An exposed protein strand poses a double problem for a binder: its backbone offers hydrogen bonds in fixed directions, while its side chains form an uneven surface, partly oily and partly polar. On this target, a MutT/nudix family protein from Symbiobacterium thermophilum, such a strand runs between loops and a helix bearing charges of both signs.

The target sequence is: MTPPDEPALRETRIGAYGICICDDRILVVRKAKGPYKGLYDLPGGGVEFGESPTETVAREFLEEAGVAVEVKELVGSFSLVSVFPADSGTHLVELHHLGFLYRVNLAAPAPIKEDPDGRDSLGSVWLPLRDASPDKLSPLAREGLQCISSQGSGISLRRRAQ

The starting binder, a nanobody, is: QVQLVESGGGLVQAGGSLRLSCAASESIGSNFMLGWFRQAPGPEREFVATIMWAGGDTYYRNSVKGRFTISRDNAKNTVYLQMNNMKPEDTAVYYCAAFNPTYRSENPKLSYWGQGTQVTVSS

In silico complex, binder last:
Amino acid sequence: MTPPDEPALRETRIGAYGICICDDRILVVRKAKGPYKGLYDLPGGGVEFGESPTETVAREFLEEAGVAVEVKELVGSFSLVSVFPADSGTHLVELHHLGFLYRVNLAAPAPIKEDPDGRDSLGSVWLPLRDASPDKLSPLAREGLQCISSQGSGISLRRRAQ
Amino acid sequence: QVQLVESGGGLVQAGGSLRLSCAASESIGSNFMLGWFRQAPGPEREFVATIMWAGGDTYYRNSVKGRFTISRDNAKNTVYLQMNNMKPEDTAVYYCAAFNPTYRSENPKLSYWGQGTQVTVSS
Repeated sequence: MTPPDEPALRETRIGAYGICICDDRILVVRKAKGPYKGLYDLPGGGVEFGESPTETVAREFLEEAGVAVEVKELVGSFSLVSVFPADSGTHLVELHHLGFLYRVNLAAPAPIKEDPDGRDSLGSVWLPLRDASPDKLSPLAREGLQCISSQGSGISLRRRAQ
Repeated sequence: QVQLVESGGGLVQAGGSLRLSCAASESIGSNFMLGWFRQAPGPEREFVATIMWAGGDTYYRNSVKGRFTISRDNAKNTVYLQMNNMKPEDTAVYYCAAFNPTYRSENPKLSYWGQGTQVTVSS
């Protein structure tokens, strides 16, 4: 209904994201742009030409969080449509973002990259699961946590399985 | 079902100001974006300004940045558009809209629109 509107520019993007939980904390990044700026999002991004989704996740964790990861099982997929103003300020963009959600583990204990990188991320952080309320999470991060909870993985929003 | 009612339109001289209001009939969901769109004579409606209901983040069309300000009053379920330094090209019917800016693709997009209010900027 923006139907009589100037056409929104429609884009489709395929992404891959990782859910890394350690000691009742989930590794997240703060969004630097878009309608959910400042909220917590999952590390990940668009799948580049020739890249497998698991390669995408590994690359993005290194870029956004500064850590090497082992990409484990596929825990779900997502298919979200987002409408937001273009950075140019001249039109709306309608983005169909679909892709893959993986469980990941750190390859080795390592400090994360907490500083903003001046691009798509305002930095990474270990967010306690008790603080991961829906109002602090991007829609994508909410999809990811729902996938983990619904699979009965022993991880819950209240506490980690022992 | 949400109903949106615009008010505050009218005639203004170039360089002048107007303030539009948009009242919602019931509480807006925290996941909604509210905004103003306008349609001049011609086939297309264009976005003007939007605001995230929960967080209050605002977004503006480039041609109105610095002149227009969108704001909200959650207690009154109302969004405002303060339009300053108006130009003849701002002449249009202004529509208020509320929509869920992100939704699962298998679900319908939810959007609600007001009836529109005429704004005319005389030279």

All structures here are computed, and each outcome reflects a prediction about the interface rather than a measurement of affinity. Residues are numbered sequentially along each chain, not by an antibody scheme.

In the starting model, the binder's CDR3 loop pairs backbone to backbone with target Ser79, Val81 and Val83. CDR2 meets the target loop around Pro35, and the framework reaches the target's N-terminus and the loop around Gly89. Each candidate is made from, and compared with, the best design so far, called the parent.

The swap Phe99→Trp, in CDR3, is predicted to boost binding. Phenylalanine simply rests against target Val83, whereas tryptophan keeps that contact and adds a hydrogen bond to the valine's backbone. The indole NH, a donor that phenylalanine lacks, is the likely advantage. Elsewhere, binder Thr50 gains contact with target Pro85, and binder Tyr59 loses its hydrogen bond to the backbone of target Gly34. This candidate becomes the parent.

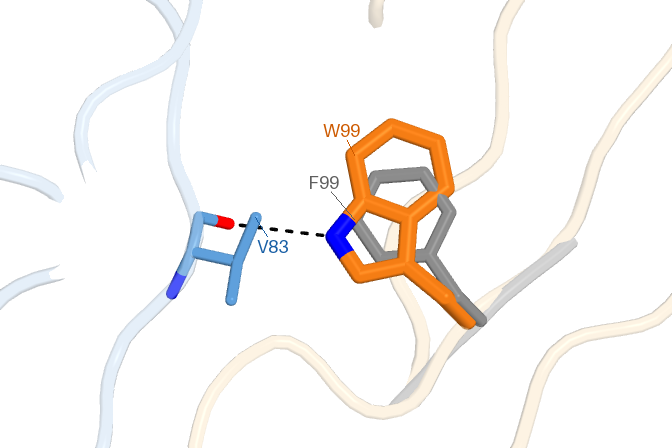
Phe99→Trp beside target Val83, with the old side chain in gray, the new one in orange and the target in blue. In every panel, a dashed line is a polar contact in that particular model; a bond that most other predictions lack is treated as absent in the text.

Combining Asn31→Leu in CDR1 with Tyr103→Arg and Ser105→Asp in CDR3 leaves predicted affinity about the same. Leu31 reaches target Arg142, where asparagine had no lasting partner. Arg103 preserves the backbone pairing and packing with target Val81, its long aliphatic stem perhaps standing in for the ring. Asp105 keeps the hydrogen bonds to target Ser79 but loses touch with target His96. The intact strand pairing may explain the tolerance, although opposing effects could also cancel. The parent is retained.

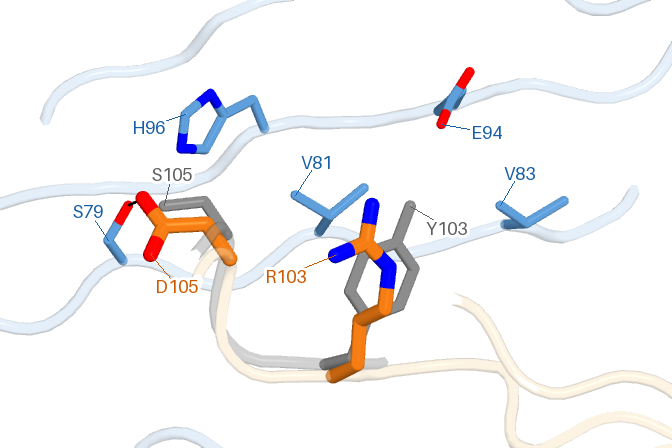
Ser105→Asp and Tyr103→Arg with target Ser79, Val81, Val83, Glu94 and His96.

A candidate carrying Tyr59→Phe in CDR2, with Trp99→Met and Thr102→Met in CDR3, underperforms in silico and is set aside. Phe59 still lies against target Pro85 and also meets Gly89. Met99, however, only grazes target Val83 and cannot donate the indole's hydrogen bond. Thr102 hydrogen-bonds to target Tyr36 and Ser82 while nestling against Tyr36, Leu80 and Pro139, and methionine retains only the Pro139 contact. The lost polar bonds are a plausible cause, but no single swap can be blamed.

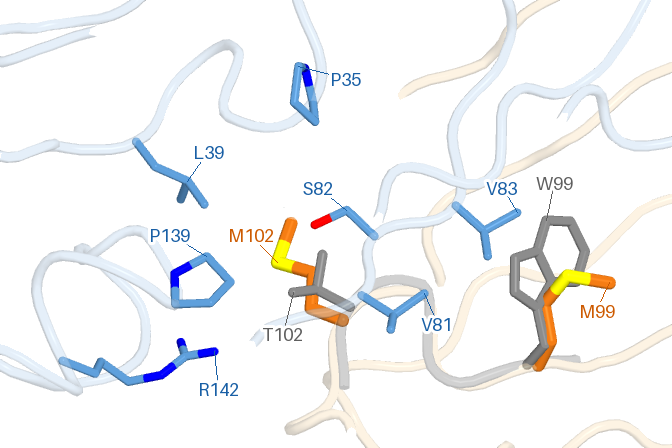
Thr102→Met and Trp99→Met among target residues including Ser82, Val83 and Pro139.

With Arg104→Pro, in CDR3, the modelled interaction holds roughly steady. Arginine forms a salt bridge with Glu143 and a hydrogen bond with Gln146 on the target helix, while proline merely brushes target Ser79 and Leu80. The arginine's bonds may be worth little once the cost of shedding water is paid, or proline may compensate by stiffening the loop. The swap is not carried forward.

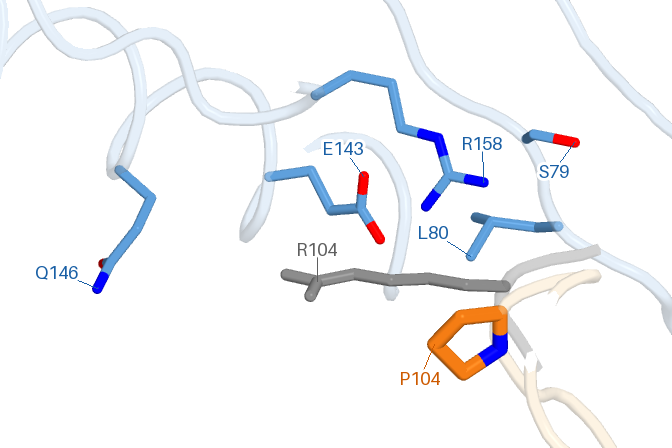
Arg104→Pro with target Ser79, Leu80, Glu143 and Gln146.

Predicted affinity for Pro101→Glu, also in CDR3, is lower. The backbone hydrogen bond to target Val83 survives, but the proline ring's contact with target Phe84 does not. Binder Phe47 and Asn62 also lose contacts with target His91 and Gly89, respectively, although binder Met52 gains one with target Pro85. A flexible, charged residue probably suits this nonpolar stretch less well than a rigid ring, and the parent keeps its proline.

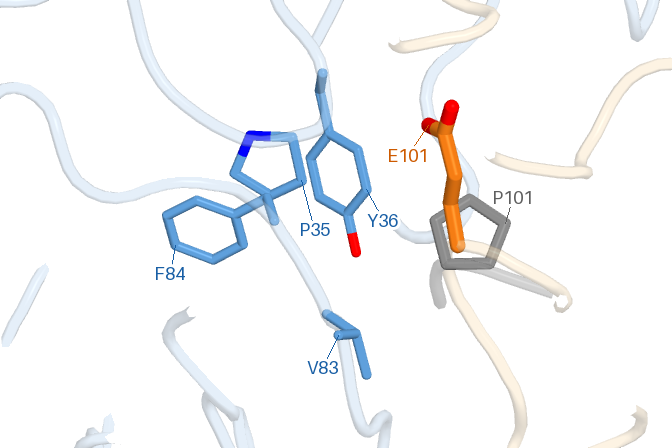
Pro101→Glu near target Pro35, Tyr36, Val83 and Phe84.

Together, the CDR3 swaps Trp99→His, Arg104→Lys and Glu106→Asn are predicted to diminish binding sharply. The smaller histidine scarcely reaches target Val83 and makes no bond to its backbone. Lys104 keeps the salt bridge to target Glu143 and touches Leu80, but loses Gln146. Position 106 goes from a glancing contact with target Ser79 to none that persists. Since position 104 tolerates proline, suspicion falls mainly on the loss of tryptophan, though this candidate does not isolate it. None of the swaps is kept.

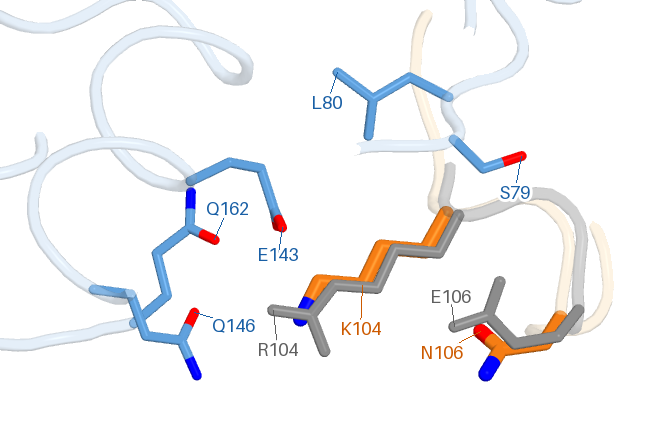
Arg104→Lys and Glu106→Asn with target Ser79, Leu80, Glu143 and Gln146.

When the only swap is Thr102→Tyr, the modelled interaction gets weaker. Tyrosine lies against target Tyr36, Ser82 and Pro139, but forfeits threonine's hydrogen bonds and its contact with Leu80. Binder Asn62 also loses its hydrogen bonds to target Ser88 and Gly89. A hydroxyl at the far end of a ring presumably overshoots partners that lie close to the binder's backbone. The parent stands.

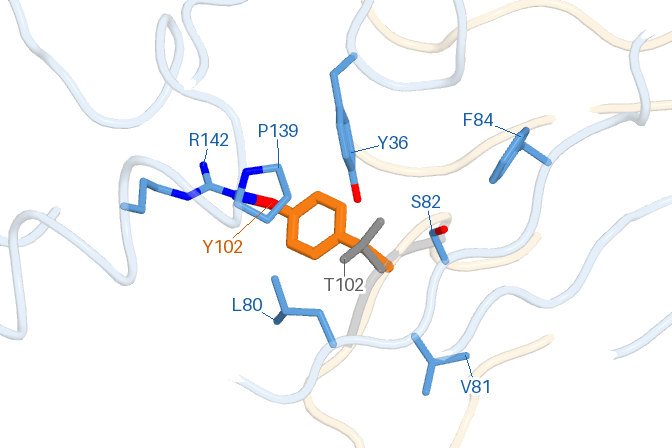
Thr102→Tyr amid target Tyr36, Leu80, Ser82, Pro139 and Arg142.

Thr102→Gln underperforms the parent in silico and is dropped. Glutamine does hydrogen-bond to target Tyr36 and Ser82, and it still touches Pro139, but the close packing against Tyr36 and Leu80 is gone. A new salt bridge between binder Lys109 and target Glu6 does not make up the difference. Satisfying the polar partners thus seems insufficient without threonine's compact, branched shape.

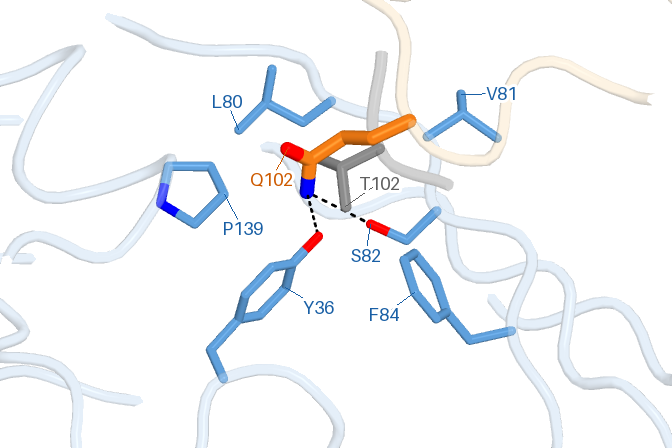
Thr102→Gln with target Tyr36, Leu80, Ser82 and Pro139.

For Thr102→Ser, predicted affinity is lower. Serine, which is threonine without its methyl group, keeps the hydrogen bond to target Ser82 and the contact with Pro139, but loses Leu80 and all engagement with Tyr36. The methyl probably both fills space and helps orient the hydroxyl. Threonine stays in the parent.

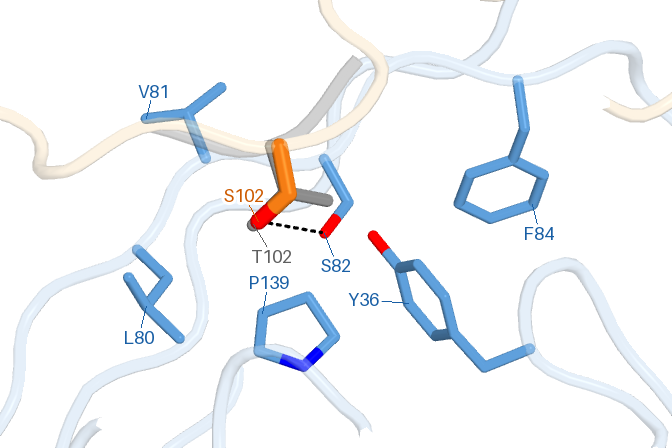
Thr102→Ser surrounded by target Tyr36, Leu80, Ser82, Phe84 and Pro139.

The CDR2 swap Gly55→Asn outperforms the parent in silico. Glycine has no persistent contact with the target, and asparagine only skims target Pro35, so the contacts do not readily explain the gain. Asn55 joins Trp99 in the new parent.

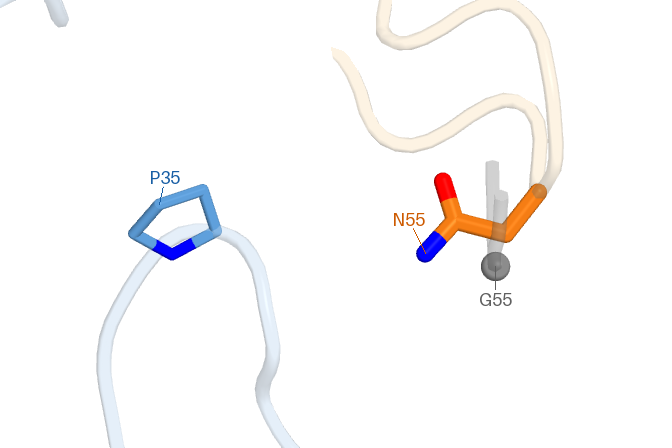
Gly55→Asn next to target Pro35.

Thr50→Leu, also in CDR2, makes little difference to predicted binding. Either side chain rests on target Pro85, which suggests that this contact needs neither a hydroxyl nor extra bulk. Binder Gln39 and Met52 lose their respective contacts with target Pro4 and Pro35, at no evident net cost. The parent is unchanged.

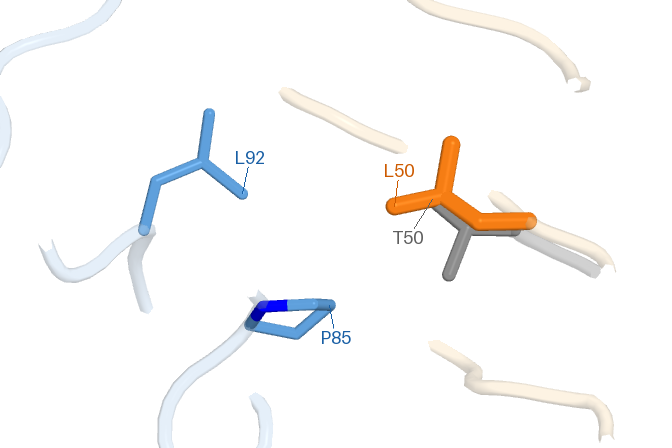
Thr50→Leu with target Pro85 and Leu92.

With Gly29→Asp and Asn31→Asp in CDR1 and Asp57→Val in CDR2, the modelled interaction gets stronger. None of the old residues engages the target consistently, and neither does Asp29. Asp31, however, forms a salt bridge with target Arg142. Val57 lightly touches target Gly34, Pro35 and Lys37, and nearby binder Asn55 now hydrogen-bonds to the backbone of target Pro35. Charge pairing at the helix and a better fit at the loop may both contribute, but their shares cannot be separated. All three swaps pass into the parent.

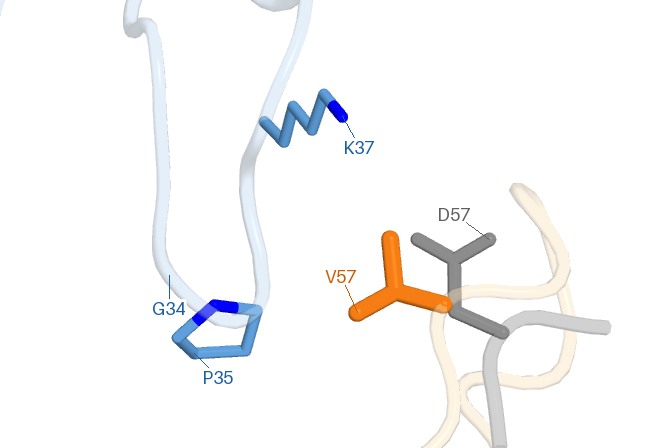
Asp57→Val beside target Gly34, Pro35 and Lys37.

The combination of Tyr59→Gln, Pro101→Glu and Arg104→Ser has a far lower predicted affinity. Gln59 retains tyrosine's contact with target Pro85, adds a hydrogen bond to its backbone, and reaches Gly34 and Pro35. Ser104 gives up arginine's bonds to the target helix. Glu101 loses the backbone pairing with target Val83, bonding instead to Tyr36 and Ser82, and forms a salt bridge with target Arg142 as binder Asp31 loses its own. Disturbed strand pairing and competition for the arginine are plausible causes, especially as Glu101 alone was unfavorable in an earlier parent, but the other swaps may contribute. The candidate is discarded.

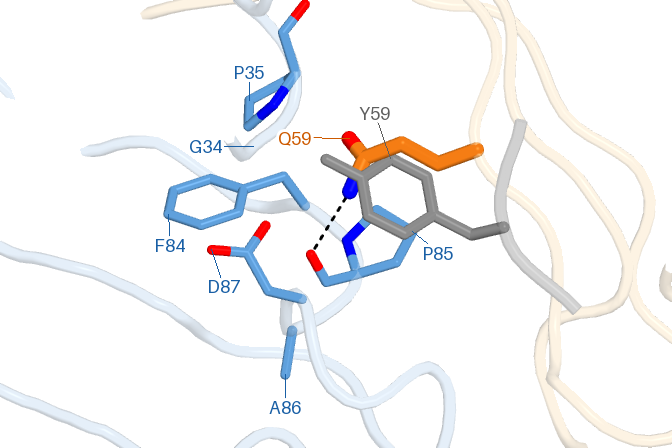
Tyr59→Gln among target residues including Gly34, Pro35, Phe84 and Pro85.

A candidate with Thr102→Val, Arg104→Tyr and Ser105→Tyr underperforms by a wide margin in silico. Valine has threonine's shape without its hydroxyl, and it keeps target Leu80 and Pro139 while losing Tyr36 and Ser82. Tyr104 leaves the target helix for Leu80. Tyr105 makes no stable contact, whereas serine hydrogen-bonds to target Ser79 and touches His96. The ring may be too bulky for this end of the strand pairing, although its effect is entangled with the others. New CDR2 contacts with target Gly34 and Lys37 do not compensate, and the parent remains.

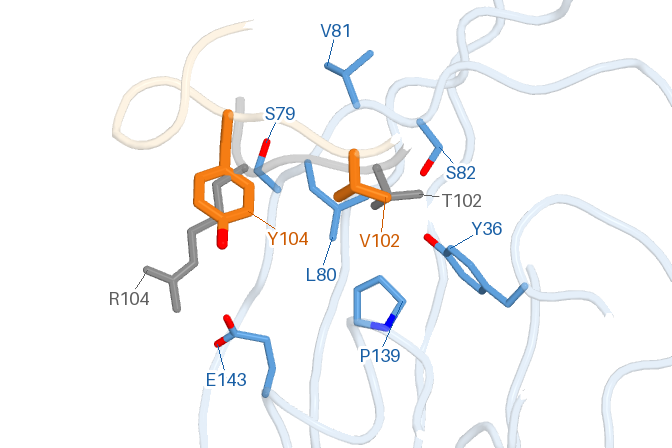
Thr102→Val and Arg104→Tyr with target Tyr36, Leu80, Ser82, Pro139 and Glu143.

On its own, Tyr103→Leu is predicted to diminish binding greatly. Leucine keeps the backbone hydrogen bond to target Val81 but no longer packs against that residue. Binder Thr102 and Asn55 also lose their respective hydrogen bonds to target Tyr36 and Pro35, even as CDR2 gains contacts with target Gly34 and Lys37. Because arginine preserved the Val81 packing in a tolerated combination, reach or a flat end group may matter more here than hydrophobicity alone. The swap is not adopted.

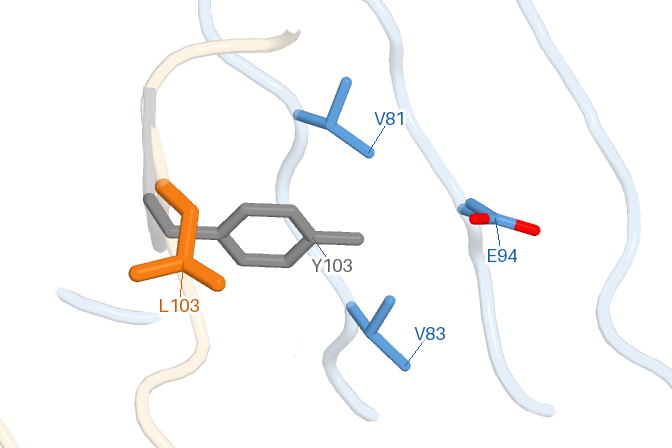
Tyr103→Leu with target Val81, Val83 and Glu94.

The best design overall therefore carries Gly29→Asp, Asn31→Asp, Gly55→Asn, Asp57→Val and Phe99→Trp. It far outperforms the starting nanobody in silico, and its interface is predicted with confidence.

Its sequence is: QVQLVESGGGLVQAGGSLRLSCAASESIDSDFMLGWFRQAPGPEREFVATIMWANGVTYYRNSVKGRFTISRDNAKNTVYLQMNNMKPEDTAVYYCAAWNPTYRSENPKLSYWGQGTQVTVSS

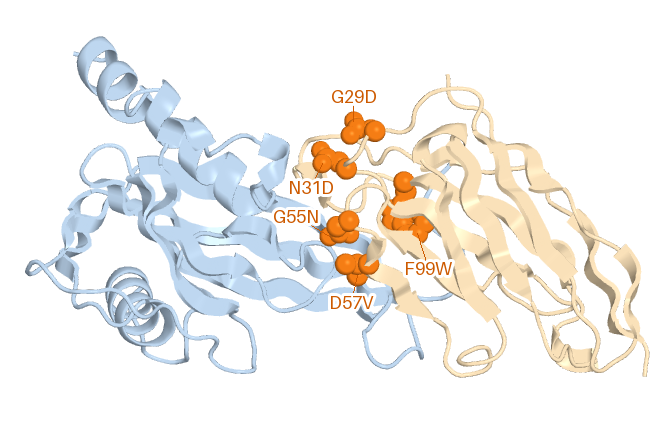
The whole final complex, with the target in pale blue, the binder in pale orange and the side chains that differ from the start as orange spheres.

For this target, the predictions favor a binder whose CDR3 positions 101, 103 and 105 pair with the backbone of target Val83, Val81 and Ser79, with side chains fitted closely around that pairing. They prefer tryptophan at 99, a large ring with a hydrogen-bond donor, and proline over glutamate at 101. At 102 they prefer threonine, the only residue tried that combines hydrogen bonds to target Tyr36 and Ser82 with packing against Leu80. Position 103 appears to need a side chain that covers target Val81, and 105 a small polar one that bonds to target Ser79.

Around this core, the models favor asparagine at binder position 55 and, as a group, aspartates at 29 and 31 with valine at 57, which places a negative charge opposite target Arg142. Binder positions 50 and 104 look more forgiving, and the framework residues at the interface remain untested. The predictions argue against resizing Thr102, shrinking Trp99, or placing glutamate at 101, leucine at 103 or, less certainly, a bulky ring at 105. In these models, extra contacts at the rim do not repay a poorer fit along the strand.